The binder covers a patch of helices, strands and loops on a bacterial transcriptional regulator, where an exposed phenylalanine lies among polar and charged side chains.

Target sequence: MLGRTYDAQNCSIARALEVVGERWSLLIMRDAIFMGVTRFSDFQRRLGLAANILATRLDGFVAAGLMERRKYSEHPDHYEYLLTEKGRAIQPVLVALTMWGDRWAAPDGPPVVYEHAGCGGEIEQAITCSACAESLHPDHVVSRGEPQILPRPTASRRERPSARR

The starting design is a helical minibinder of 74 residues: NSDSESDEEDEEIVEEVKILFEIYKEMYKKGEISKEEFDKLMDEAYQYALDNVKNKSPLDEASDAYVDVQREVQ

Predicted structure:
Amino acid sequence: MLGRTYDAQNCSIARALEVVGERWSLLIMRDAIFMGVTRFSDFQRRLGLAANILATRLDGFVAAGLMERRKYSEHPDHYEYLLTEKGRAIQPVLVALTMWGDRWAAPDGPPVVYEHAGCGGEIEQAITCSACAESLHPDHVVSRGEPQILPRPTASRRERPSARR
Amino acid sequence: NSDSESDEEDEEIVEEVKILFEIYKEMYKKGEISKEEFDKLMDEAYQYALDNVKNKSPLDEASDAYVDVQREVQ
Repeated sequence: MLGRTYDAQNCSIARALEVVGERWSLLIMRDAIFMGVTRFSDFQRRLGLAANILATRLDGFVAAGLMERRKYSEHPDHYEYLLTEKGRAIQPVLVALTMWGDRWAAPDGPPVVYEHAGCGGEIEQAITCSACAESLHPDHVVSRGEPQILPRPTASRRERPSARR
Repeated sequence: NSDSESDEEDEEIVEEVKILFEIYKEMYKKGEISKEEFDKLMDEAYQYALDNVKNKSPLDEASDAYVDVQREVQ
């Protein structure tokens, strides 16, 4: 079962949230990306969520192209959920999220430490300008344009139909 | 583990659970239970496998069967 959509919001953040914004979704992606988890039973054991919810989330990731469900043996059939390139591209989003969480939502300190695989160093996040290559203070990032609020479909004289397909 | 008795117990549990999944699938398809009751029954049967299956391959068999049934009734 998919969550509610952001049909009235024309922005990339809203579209991303339709894919990964439901409860558990980013934690499942975390375990796939950082812990190499591929099997339903392993996701369920690690996260402890209800099996029907996990099945819905994983099916949504397959439908959105973040994962493939692939049979890897027969008799009995066994399946894995493998990350696609699109799915792996969420990794920098997870790093940003954990850095924010470590600073603002970790009263007992960071519970998981993310490090450079090569030298073990701490991870930093920087926004750079593609034109001048400068690292930018967040206050110096501005938006151009606004999320467009799409109009609701016009109702007939006495009713207001849902436009959902 | 080299103990074949543990493997037999796991196989029996998985077979029982897979039979339950099929029964619940048919009850749901016939309209005898709601989606909510179907999910509850499926999750209870799967939890039984989680609690009692000792080896990973039989547990993965149960989980894959669970997922197959859930995808079929969507």

Binder helices 2 and 3 meet over the target's F40, A51 and N52, and helix 3 also reaches its R39, R69 and H78. All structures and binding effects here are computed predictions, not experimental findings. Each mutant is made from, and compared with, the working design, the best one so far.

## Mutant 1: S57F

Binder S57, in helix 3, only grazes target H78. Phenylalanine here is predicted to weaken binding greatly. No reliable bound arrangement emerges, so contacts cannot explain the loss.

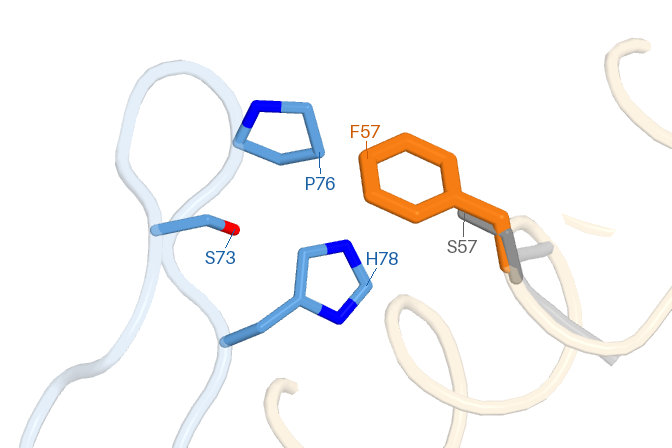
S57F beside target S73, P76 and H78, with the old side chain gray, the new one orange and target residues blue. Dashes in these pictures mark polar contacts in a single prediction; the text follows the consensus of the predictions, so the two can differ.

## Mutant 2: D60N+E61I+Q70Y+Q74R

In helix 3, binder D60 forms a salt bridge with target R39 and a hydrogen bond to S41, while E61 touches target P76. Binder Q70 skims target N52 and A55, and loop residue Q74 skims target D59. The mutant comes out far behind in the prediction and cannot be placed reliably. Losing the D60 charge is one possible cause.

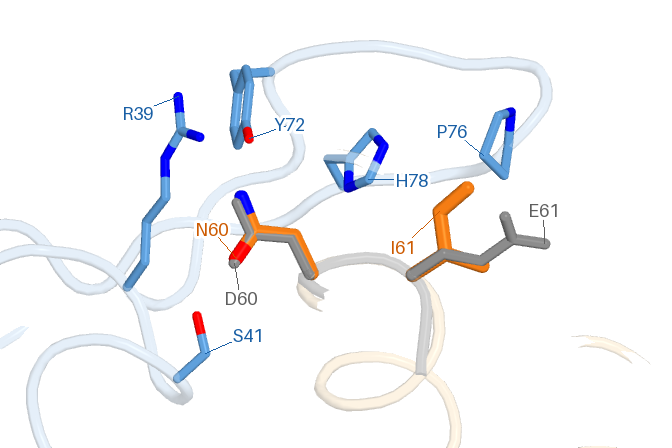
D60N and E61I overlaid on the earlier pose, near target R39, S41, P76 and H78.

## Mutant 3: D39F+K56R+Q70V+Q74E

Binder D39, in helix 2, rests against target N52, and K56, in helix 3, pairs with target D42 beside R39. They change along with the marginal contacts Q70 and Q74. The predicted effect is strongly negative. Without a dependable complex, no single mutation can be blamed.

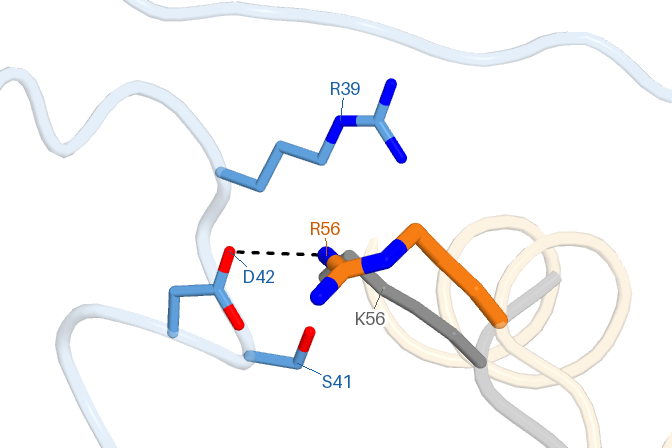
K56R beside target R39, S41 and D42.

## Mutant 4: D43N+S57F+E61D+Y66F

Binder D43, in helix 2, hydrogen-bonds to the side chain and backbone of target N52. Binder Y66, in helix 3, bonds to that backbone too and covers target F40, A51 and N52. Binder S57 and E61 lie by target H78 and P76, respectively. The combination is predicted to strengthen binding and becomes the working design.

N43 keeps the hydrogen bonds, and F66 keeps the ring contacts without the hydroxyl. F57 lies against target P76 and H78, and D61 bonds to H78. Binder D39 gains a hydrogen bond to target N52, while D60 trades target S41 for Y72. Since S57F fares badly alone, its effect appears to depend on its companions, perhaps the shorter side chain at 61.

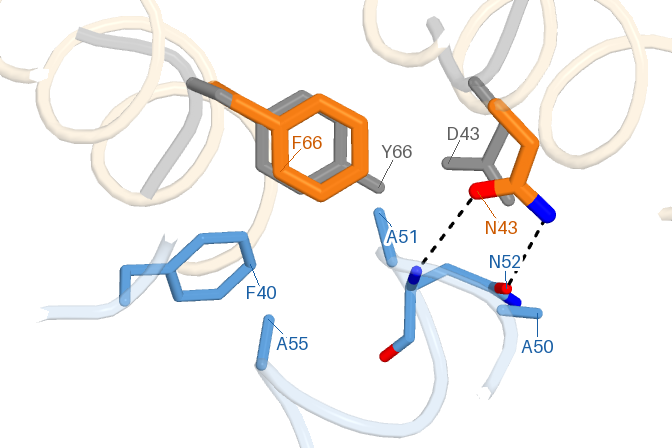
Y66F and D43N beside target F40, A51 and N52.

## Mutant 5: Y46S+D61L+F66W+Q70L

Binder Y46, in helix 2, joins F66 over target F40 and A51. Binder D61 bonds to target H78, and Q70 now leans on target N52 and A55. Predicted binding weakens sharply, leaving no trustworthy complex. Removing one ring and enlarging the other may spoil the fit around F40.

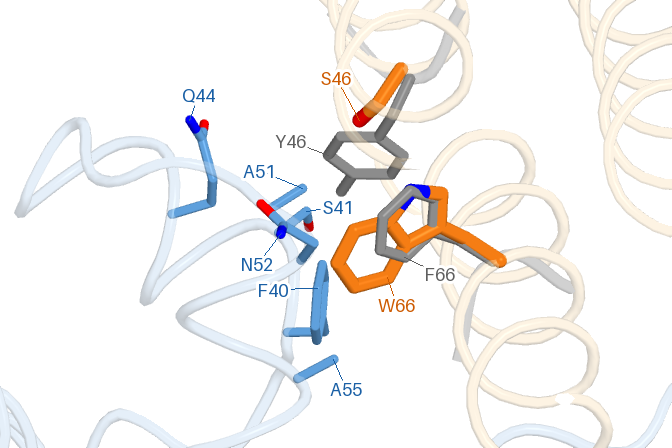
F66W and Y46S overlaid on the earlier pose, near target F40, A51 and N52.

## Mutant 6: L50F+D61E

Binder L50, in helix 2, has a backbone hydrogen bond with target R45, and D61 bonds to target H78. This pair comes out behind in the prediction. F50 contacts target Q44 and R45, but E61 leaves H78 for P76. Aspartate's shorter reach may suit the histidine better, although neither mutation is tested alone.

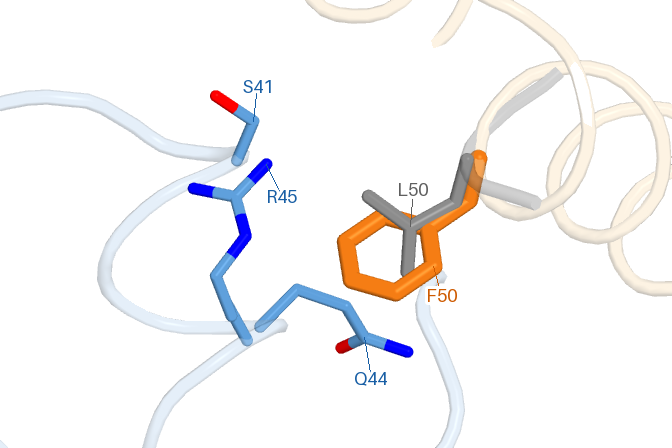
L50F beside target S41, Q44 and R45.

## Mutant 7: D68V

Binder D68, in helix 3, forms a salt bridge with target R69. Valine has a negative predicted effect. It finds no lasting partner, and the side-chain hydrogen bonds of binder D39 and D61 also disappear. An acid near R69 probably helps.

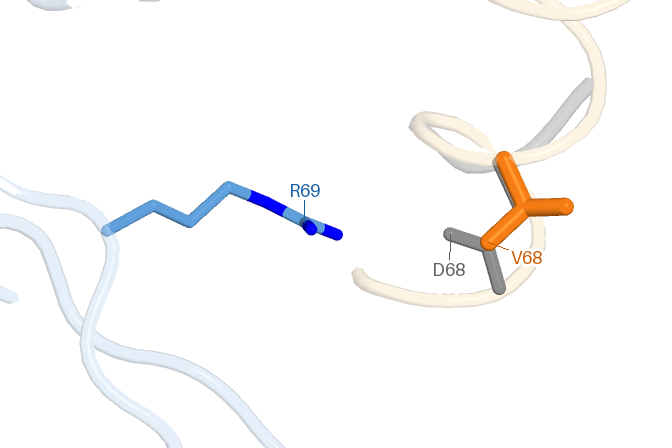
D68V beside target R69.

## Mutant 8: D39A

Binder D39 touches and hydrogen-bonds to target N52. Trimming it to alanine is predicted to weaken binding greatly. A39 hardly reaches N52, which suggests that this polar contact matters.

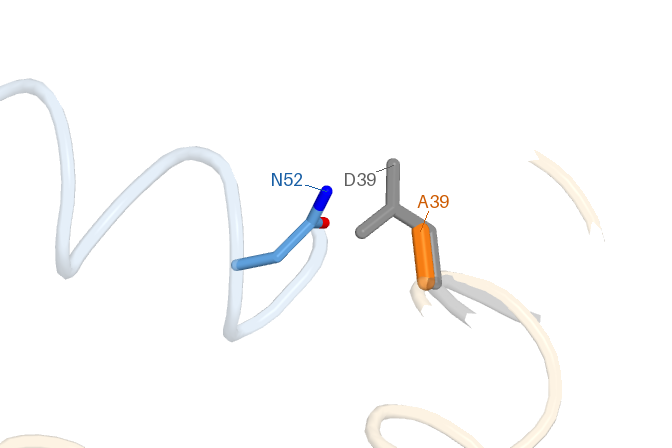
D39A beside target N52.

## Mutant 9: D68K

This mutation reverses the charge of binder D68, the partner of target R69. It comes out behind in the prediction. Like valine, lysine makes no persistent contact, again suggesting a preference for negative charge here.

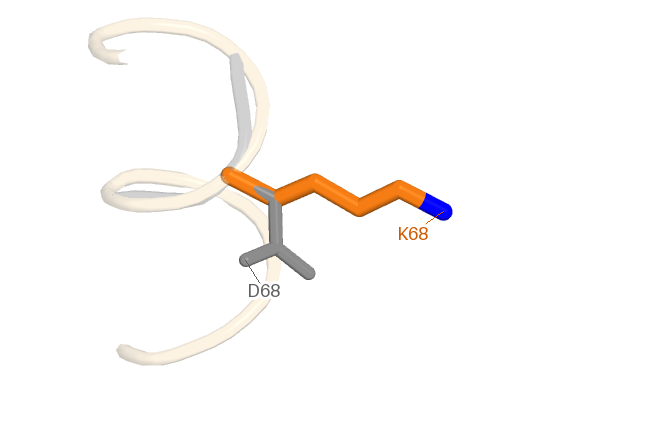
D68K with the old binder overlaid on the new pose and no target residue near enough to draw.

## Mutant 10: Y46E

The ring of binder Y46 covers target F40 and A51. With glutamate, the predicted effect is large and negative, and the binder's placement becomes uncertain. A carboxylate is probably a poor substitute for a ring on this nonpolar surface.

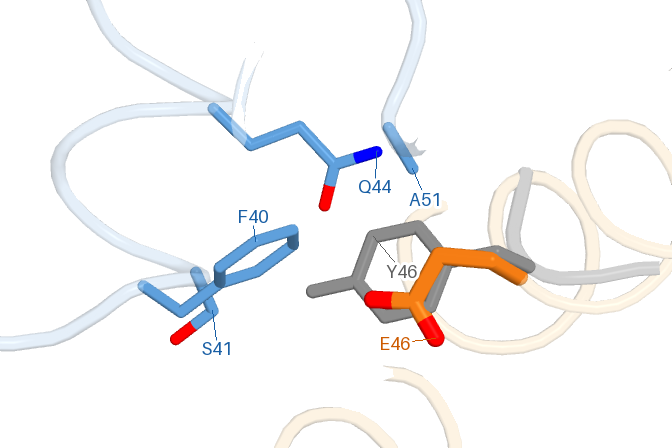
Y46E beside target F40, Q44 and A51.

## Mutant 11: K56A+F57Y

Binder K56 pairs with target D42 close to the like-charged R39, while F57 rests on target P76 and H78. Predicted binding is about unchanged, and the working design stays. A56 loses contact, and Y57 retains H78. Relief from repulsion may offset the lost salt bridge.

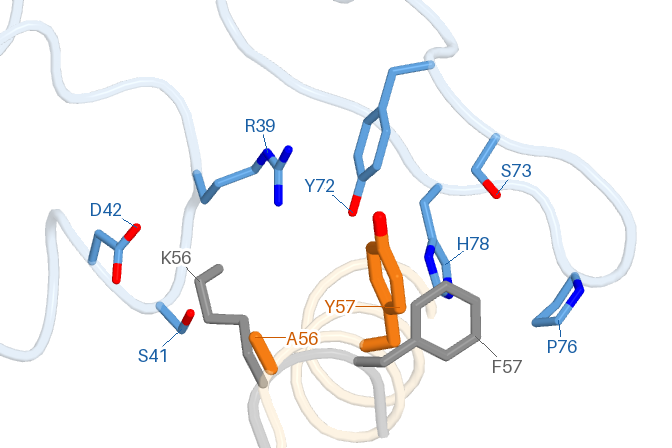
F57Y and K56A near target R39, D42, P76 and H78.

## Mutant 12: E16R+S63A

Binder E16, in helix 1, has no regular contact with the target, whereas S63, in helix 3, sits against target F40. The mutant comes out ahead in the prediction, and both mutations are carried forward.

R16 remains out of contact, and A63 stays on F40. Binder Y46 regains target Q44, and D60 regains its hydrogen bond to target S41. Alanine plausibly suits the ring better than a hydroxyl does, though a longer-range effect of R16 cannot be excluded.

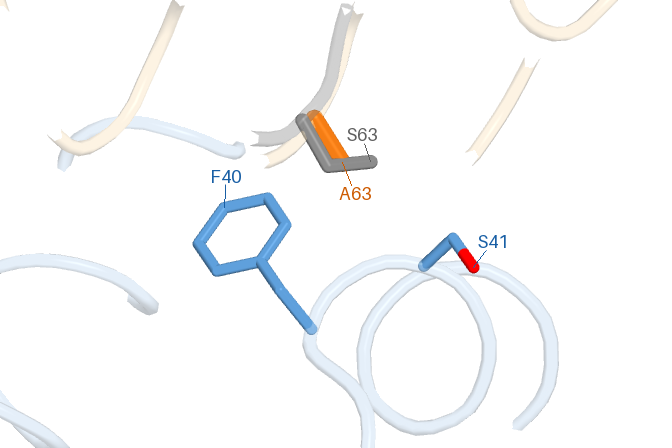
S63A beside target F40 and S41.

## Mutant 13: K56R+A63I

Binder K56 now bonds to target S41 as well as D42, and A63 touches target F40. Enlarging both is predicted to weaken binding severely. R56 keeps the salt bridge, and I63 extends to S41, but binder L59 loses S41 and D60 loses both S41 and R39. The branched isoleucine may crowd these neighbors off the target.

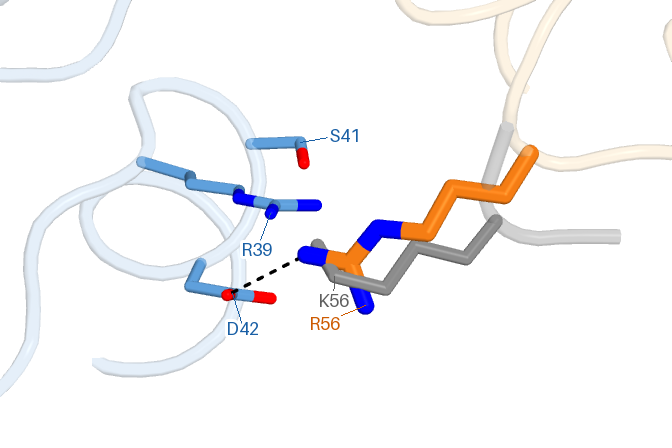
K56R with target R39, S41 and D42.

## Mutant 14: D39I+N43Y+Y46T+D60H

Binder D39 and N43 hold target N52, Y46 covers target F40, Q44 and A51, and D60 links target R39 and S41. The prediction puts this mutant far behind, with no credible bound position. Disturbing several anchors together is the likely cause.

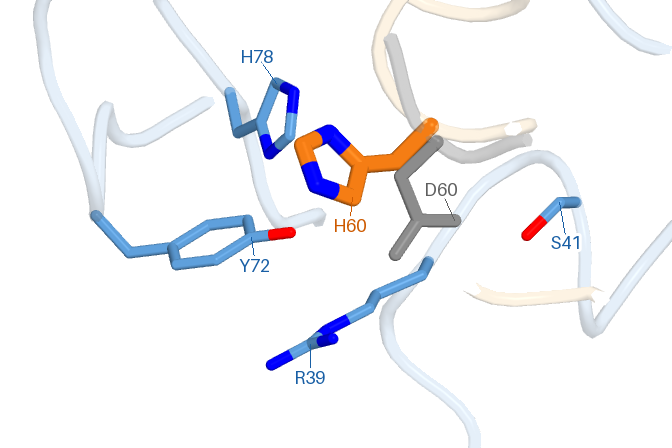
D60H overlaid on the earlier pose, near target R39, S41, Y72 and H78.

## Mutant 15: N43S+D60K

Binder N43 bonds to target N52, and D60 to target R39 and S41. The predicted effect of replacing both is strongly negative, and the complex is unresolved. Serine may fall short of N52, while lysine may repel R39.

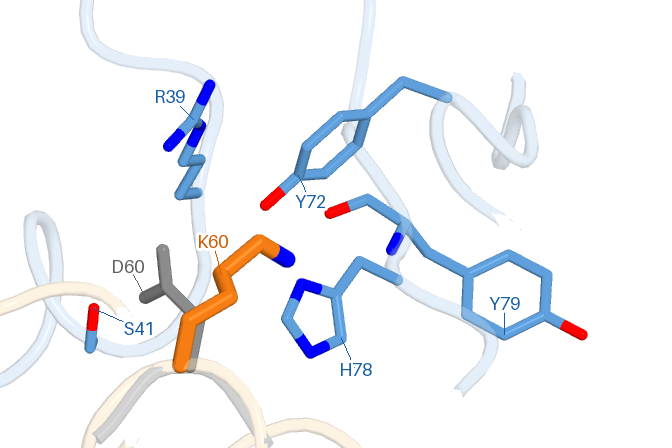
D60K overlaid on the earlier pose, near target R39, S41 and H78.

## Mutant 16: D64Q

Binder D64, in helix 3, touches target H78 and Y79 and hydrogen-bonds to the Y79 backbone. Glutamine is predicted to strengthen binding and joins the working design.

Q64 keeps the backbone bond and the H78 contact, and binder D61 exchanges a backbone hydrogen bond with H78 for a side-chain one. The longer, neutral amide may fit this strand better. Binder D68 loses its salt bridge to target R69, so that pairing is apparently dispensable in this setting.

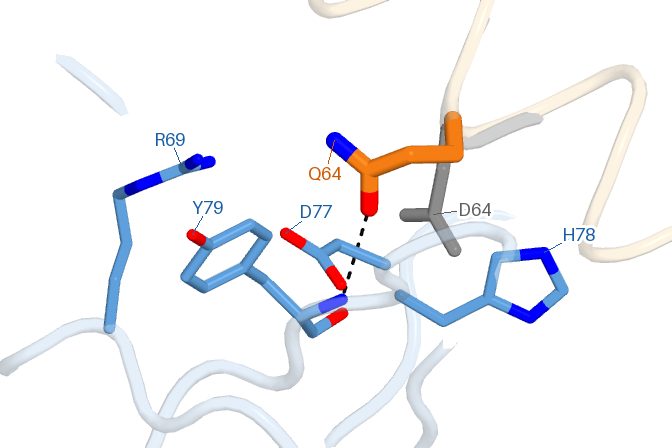
D64Q beside target R69, D77, H78 and Y79.

## Mutant 17: D60T+R71E

Binder D60 pairs with target R39 and bonds to S41. Binder R71, in helix 3, pairs with target D59 while lying against target R69. The mutant comes out far behind in the prediction and has no convincing placement. Removing both salt bridges probably outweighs any new attraction to R69.

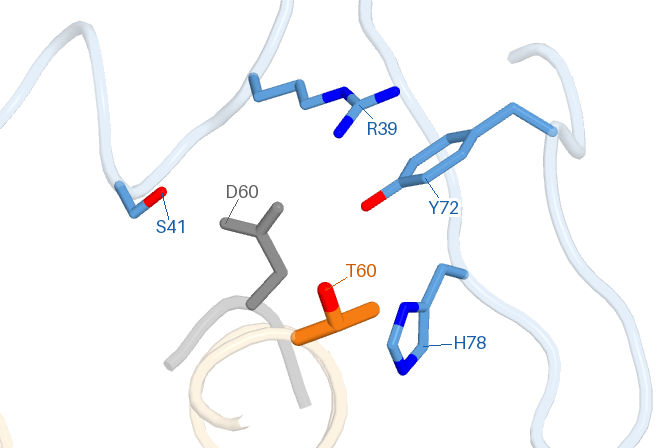
D60T overlaid on the earlier pose, near target R39, S41, Y72 and H78.

## The resulting design

The best design is mutant 16, carrying E16R+D43N+S57F+E61D+S63A+D64Q+Y66F, and it is predicted to bind far more strongly than the start.

Its sequence: NSDSESDEEDEEIVERVKILFEIYKEMYKKGEISKEEFDKLMNEAYQYALDNVKNKFPLDDAAQAFVDVQREVQ

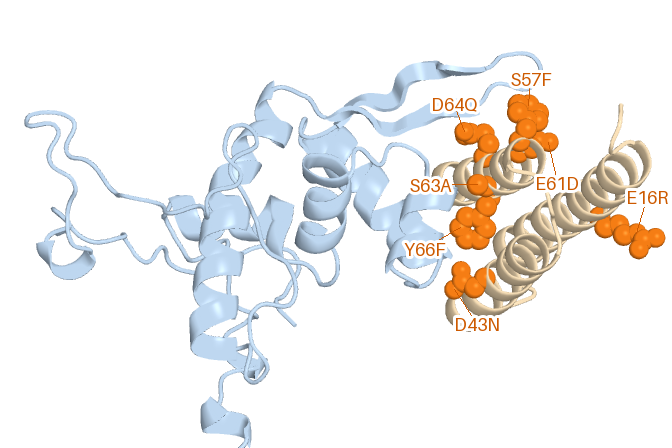
The final complex, with the target pale blue, the binder pale orange and side chains that differ from the start as orange spheres.

The predictions favor a nonpolar cover for target F40 and A51, made of binder rings at 46 and 66, valine at 67 and a small residue at 63. Beside it, target N52 calls for hydrogen-bonding partners, here binder D39 and N43. Single mutations support Y46 and D39 most directly.

Around this core, the favored binder sets D60 against target R39 and S41, and R71 against target D59, although these were changed only in combinations. Binder F57, D61 and Q64 surround target H78, with glutamine preferred over aspartate at 64. The predictions argue against an acid at 46, truncation at 39, loss of the acids at 60 or 68, and probably bulk at 63. They accept phenylalanine at 57 only alongside other changes.